The starting design was an antibody Fv set against the addiction module toxin RelE from unclassified Xanthomonadales, lying across the toxin's N-terminal strand and the helices that follow. Every structure and binding outcome here was computed, and none was measured.

Target sequence: MRRLNLSRSAEKSLRRVPQKPQKQLAEKLLQLSIDPRPADSIKLADSDYFRVRVADYRIVYAFSTTTVEVLLVDHRDQVYRRLPR

Starting design: VH: EVQLQESGPSLVKPSQTLSLTCSVTGDSISREFWSWIRKFPGNKLEYMGYIFYGDITGYHPSLKSRISITRDTSKNQYYLQLNSVTTEDTATYYCARLPLEYWGQGTSVTVSS VL: DIVLTQSPATLSVTPGDSVSLSCRASQSISTYLHWYQQKSHESPRLLIKYASTRESGIPSRFSGSGSGTDFTLSINSVETEDFGMYFCQQLKSSLFTFGGGTKLEIK

Heavy- and light-chain residues carry H: and L:, target residues have no prefix, and numbering is sequential along each chain, not by an antibody scheme. At the outset, H:D27 and H:E32 formed salt bridges with R3, while H:F33 and H:F52 covered a hydrophobic patch around L4, A26 and L29. H:Y50 and L:S94 hydrogen-bonded to E27, and the light-chain loops gathered around I34.

In step 1, H:F33Y with H:I56M gave a predicted interface worse than that of the running best, then still the starting design. In CDR-H1, H:F33 had touched L4, A26, L29 and L30. Tyrosine hydrogen-bonded to the target backbone but packed only against L30, suggesting that a hydroxyl suited this greasy patch poorly. H:M56 added A26 to its contacts with L14 and Q22, and H:Y50 lost E27. Neither mutation was kept.

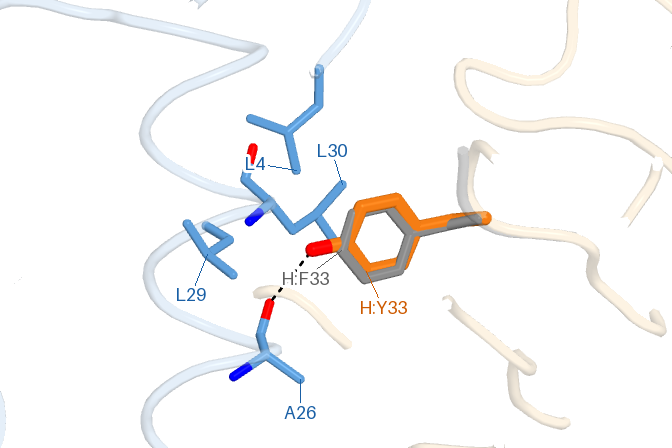
H:F33Y beside L4, A26, L29 and L30, with the old side chain in gray, the new one in orange and target residues in blue. Here and below, any dashes link polar atoms that lie close in one sampled model; the description keeps to bonds found in a majority of the models.

With H:P99G in step 2, computed binding came out stronger than for the running best. The CDR-H3 proline had rested on M1 and I34, whereas glycine only grazed M1. However, H:L98 now reached M1 and H:Y53 reached L6, so removing the rigid ring may have let the loops settle better. H:P99G was carried forward.

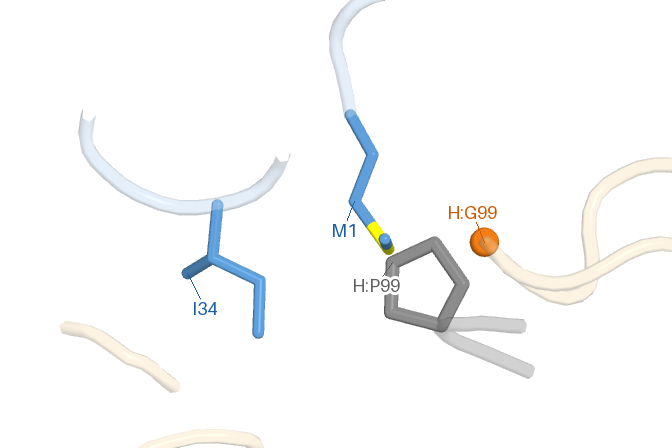
H:P99G with M1 and I34.

The step 3 variant, H:Y53D with H:L98T and L:Y50R, showed essentially unchanged predicted binding. Aspartate gained a salt bridge to R15 but gave up L6 and sat near the like-charged E11. Threonine kept L30 and lost M1. L:R50 preserved the hydrogen bond to the I34 backbone while bringing positive charge near R2. Gains and costs may have cancelled, and the running best stood.

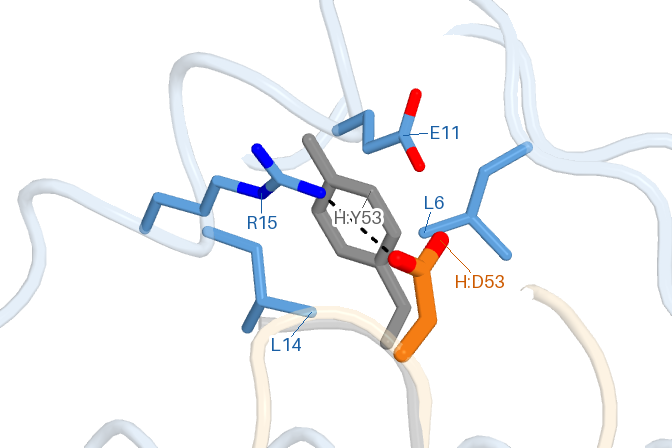
H:Y53D among L6, E11, L14 and R15.

Introduced together in step 4, H:G54N and H:E101A produced a gain in modelled binding. The CDR-H2 glycine had scarcely met R15, but asparagine packed against it and hydrogen-bonded to both R15 and the E11 backbone. H:Y53 also gained a bond to the L6 backbone. Position H:101 had no stable target contact before or after, so any effect there was presumably indirect. The step did not separate the two mutations, and both were kept.

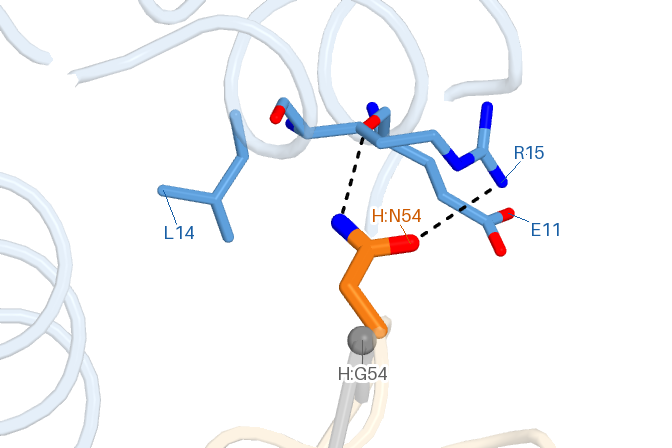
H:G54N next to E11, L14 and R15.

In step 5, the interface predicted for H:E32D, H:L100F and L:S94T was better than that of the running best. The shorter acid retained the salt bridge to R3. H:F100 lay against M1, where leucine had made no lasting contact, and L:T94 added packing on L30 to its bond with E27. H:F33 also regained L4 and L29, although L:L91 lost I34. Fuller hydrophobic coverage was a plausible cause, and all three mutations went forward.

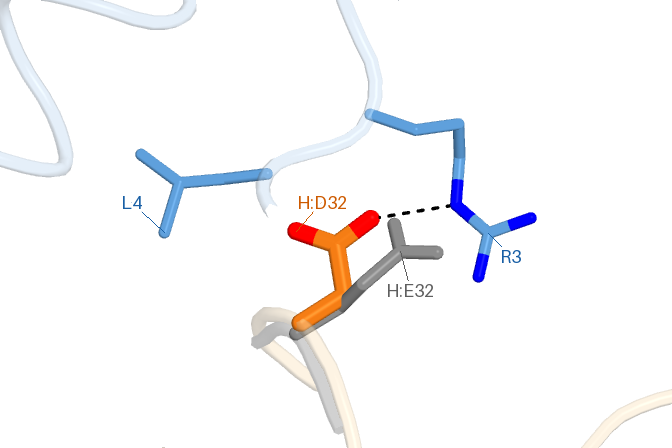
H:E32D with R3 and L4.

With the reversion L:T94S in step 6, expected binding came out about equal to the running best. Serine still hydrogen-bonded to E27 but no longer touched L30. The methyl group therefore seemed dispensable, which pointed to the heavy-chain mutations as the source of the previous gain. L:T94 stayed.

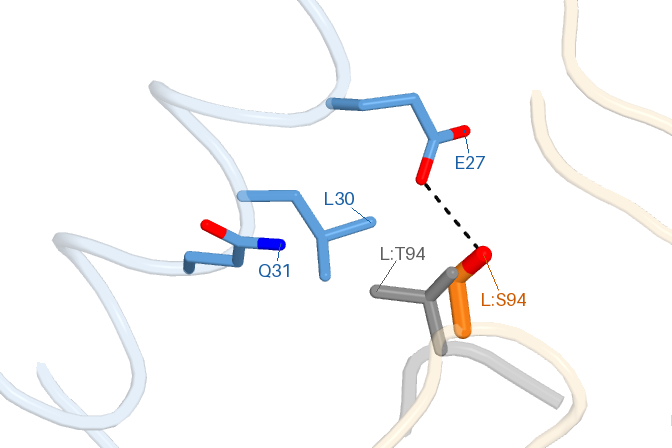
L:T94S near E27, L30 and Q31.

The step 7 variant, carrying H:F33W, H:F52Y and L:Y32L, showed reduced binding in the prediction. Tryptophan touched the same three leucines as H:F33. H:Y52, however, held only A26, where phenylalanine had also covered L4, L6 and L29, and L:L32 lost both I34 and the hydrogen bond to D35. As in step 1, a hydroxyl on the hydrophobic patch coincided with lost packing, though it could not be blamed alone. The variant was dropped.

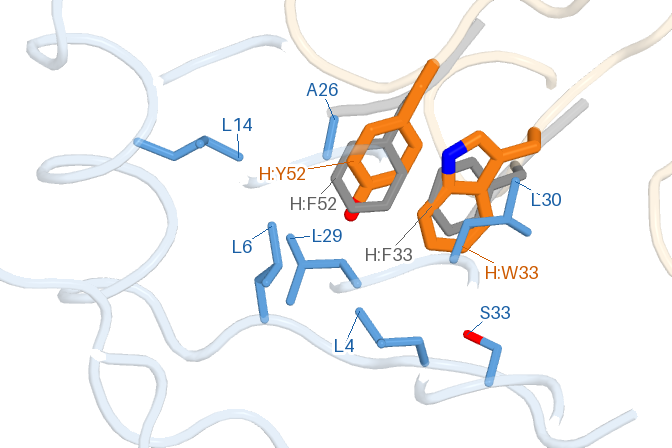
H:F33W and H:F52Y with L4, L6, L14, A26, L29, L30 and S33.

In step 8, H:T57Q, H:L98Y and H:G99I together produced a large loss in predicted binding. H:T57 had hydrogen-bonded to K23, which glutamine hardly reached. H:Y98 traded M1 for S33 and a bond to the R2 backbone, while H:I99 took up M1 and L:L91 lost it. Losing the K23 bonds, or placing a branched residue where glycine had helped, could have explained the drop. None was retained.

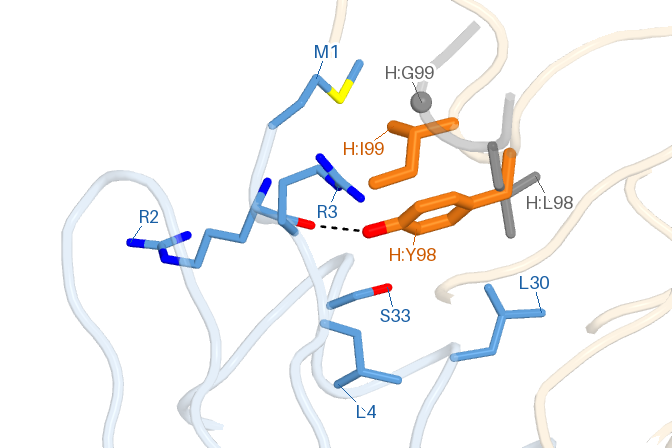
H:L98Y and H:G99I with M1, R2, R3, L4, L30 and S33.

For L:Y50V with L:T94R in step 9, the modelled interface was worse than that of the running best. Valine lost the CDR-L2 hydrogen bond to the I34 backbone and made no lasting contact in its place. Arginine formed a salt bridge with E27 but left L30, and H:F33 slipped off L29. The new charge pair apparently did not make up for these losses, and both mutations were discarded.

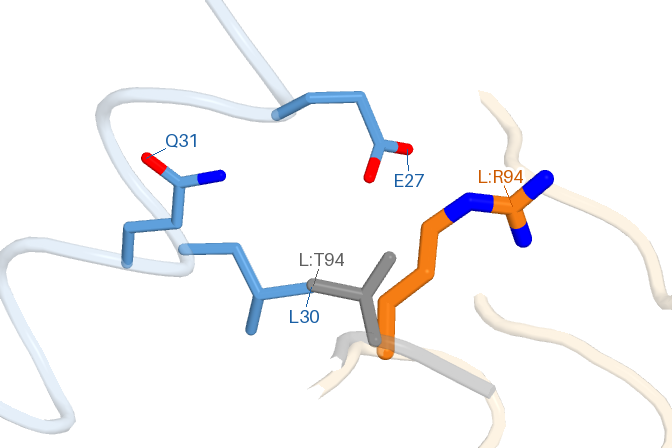
L:T94R beside E27, L30 and Q31.

With H:D27F, H:F33Q and H:I56K in step 10, predicted binding came out far weaker than for the running best. The complex could not be modelled with confidence, so the new contacts were unknown. The mutations removed an acid paired with R3, made a residue on the leucine patch polar, and put a charge where isoleucine had met L14 and Q22. Any of these might have been costly, and none was kept.

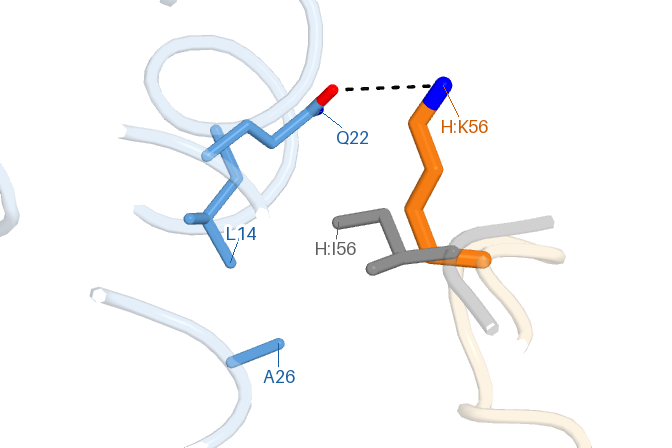
H:I56K with L14, Q22 and A26.

The step 11 variant, L:Y32F with L:Y50F, showed little change in computed binding. The hydrogen bonds to D35 and the I34 backbone disappeared, but L:F32 still packed on I34 and D35, and L:F50 lay against M1 and I34. Ring packing seemed able to stand in for those bonds. The running best kept its tyrosines.

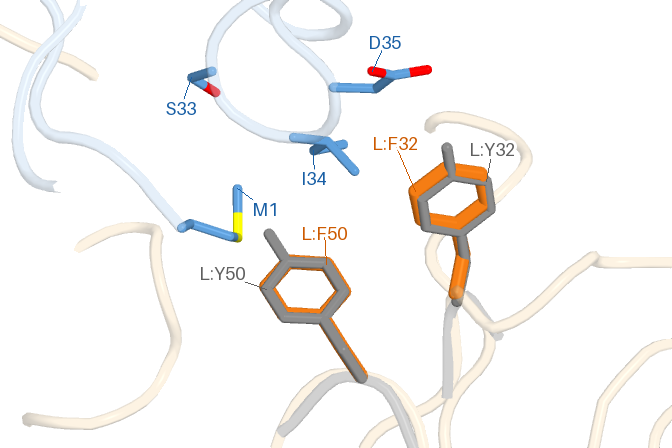
L:Y32F and L:Y50F around M1, S33, I34 and D35.

Introduced in step 12, H:N54L produced no net change in predicted binding. Leucine replaced the hydrogen bonds to E11 and R15 with packing against E11, L14 and R15. Those bonds thus appeared unnecessary, though H:N54 remained in the running best.

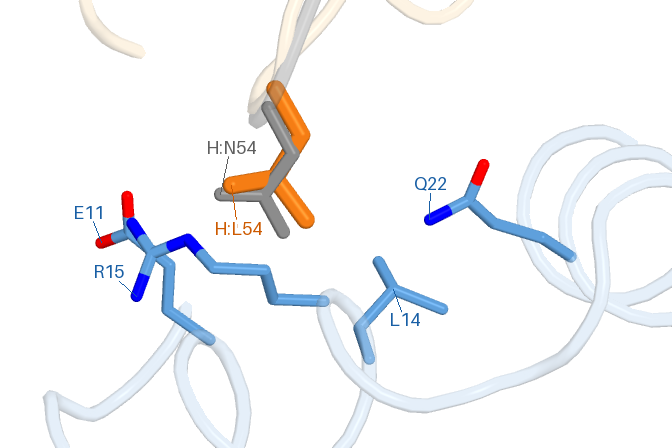
H:N54L among E11, L14, R15 and Q22.

In step 13, H:R97T, H:G99R and L:F96Y gave a predicted interface far worse than that of the running best. Threonine removed one positive charge near R3, along with its packing there, but H:R99 brought in another, and the salt bridge from H:D32 broke. L:Y96 kept L30 and lost I34, while H:Y50 lost its bond to E27. Repulsion and crowding at H:99 were plausible causes, though not isolated. The set was dropped.

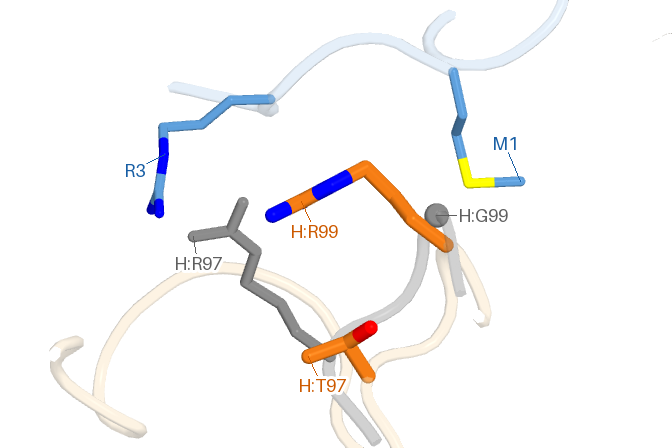
H:G99R and H:R97T with M1 and R3.

With H:R31K in step 14, modelled binding came out about level with the running best. The arginine by now only brushed N5, and lysine made no stable contact, so little seemed to depend on this swap. H:R31 stayed.

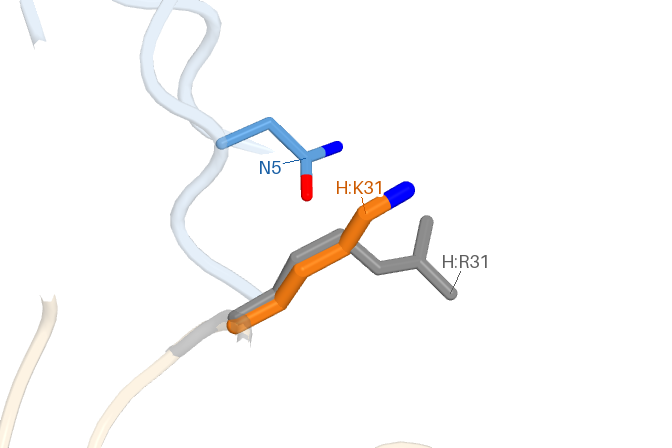
H:R31K near N5.

The step 15 variant, combining H:N54G, H:L98H and L:S93T, showed roughly unchanged predicted binding. Glycine gave up the bonds to E11 and R15. Histidine kept M1 and exchanged L30 for hydrogen bonds to S33 and the R2 backbone, while L:93 stayed clear of the target. Either histidine compensated or H:N54 had contributed little, leaving open a role for H:E101A in step 4. These mutations were not adopted.

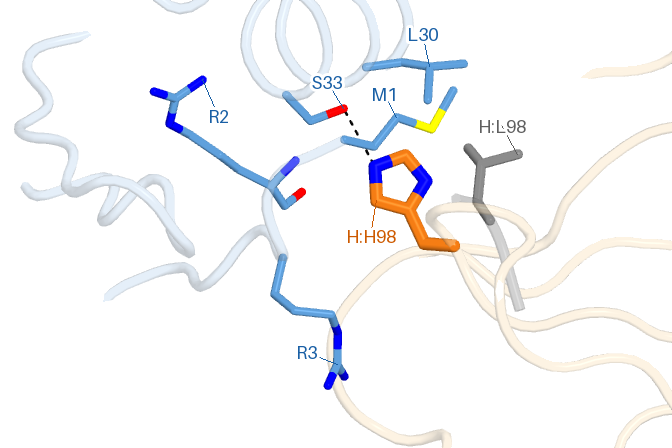
H:L98H with M1, R2, R3, L30 and S33.

The best design overall was the one from step 5, carrying H:E32D, H:G54N, H:P99G, H:L100F, H:E101A and L:S94T. Its interface was confidently modelled, and its predicted binding was far better than at the start.

Final design: VH: EVQLQESGPSLVKPSQTLSLTCSVTGDSISRDFWSWIRKFPGNKLEYMGYIFYNDITGYHPSLKSRISITRDTSKNQYYLQLNSVTTEDTATYYCARLGFAYWGQGTSVTVSS VL: DIVLTQSPATLSVTPGDSVSLSCRASQSISTYLHWYQQKSHESPRLLIKYASTRESGIPSRFSGSGSGTDFTLSINSVETEDFGMYFCQQLKSTLFTFGGGTKLEIK

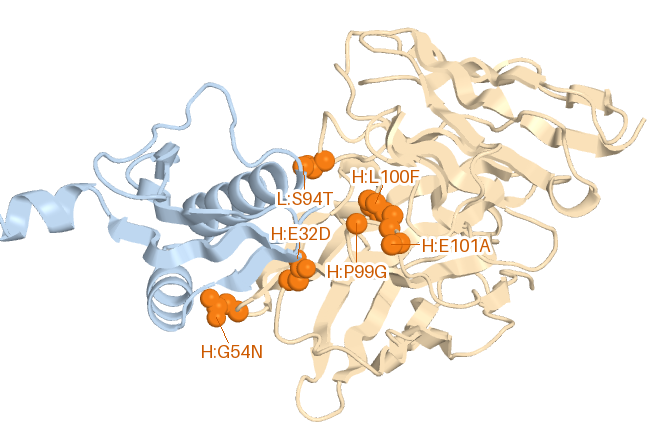
The whole final complex, with the target in pale blue, the binder in pale orange and side chains that differ from the start as orange spheres.

Against this target, the predictions favored phenylalanines at H:33 and H:52 over the patch formed by L4, L6, A26, L29 and L30, and acids at H:27 and H:32 facing R3. They favored glycine at H:99, with hydrophobic side chains nearby to cover M1. The best design also held E27 through hydroxyls at H:50 and L:94, K23 through H:T57, and I34 through aromatic rings in the light chain. Positions H:31, H:54 and H:98 tolerated some variation. The changes to avoid, all inferred from combined mutations, were polar groups on the leucine patch, bulk or positive charge at H:99, and smaller aliphatic residues in place of the rings at L:32 and L:50.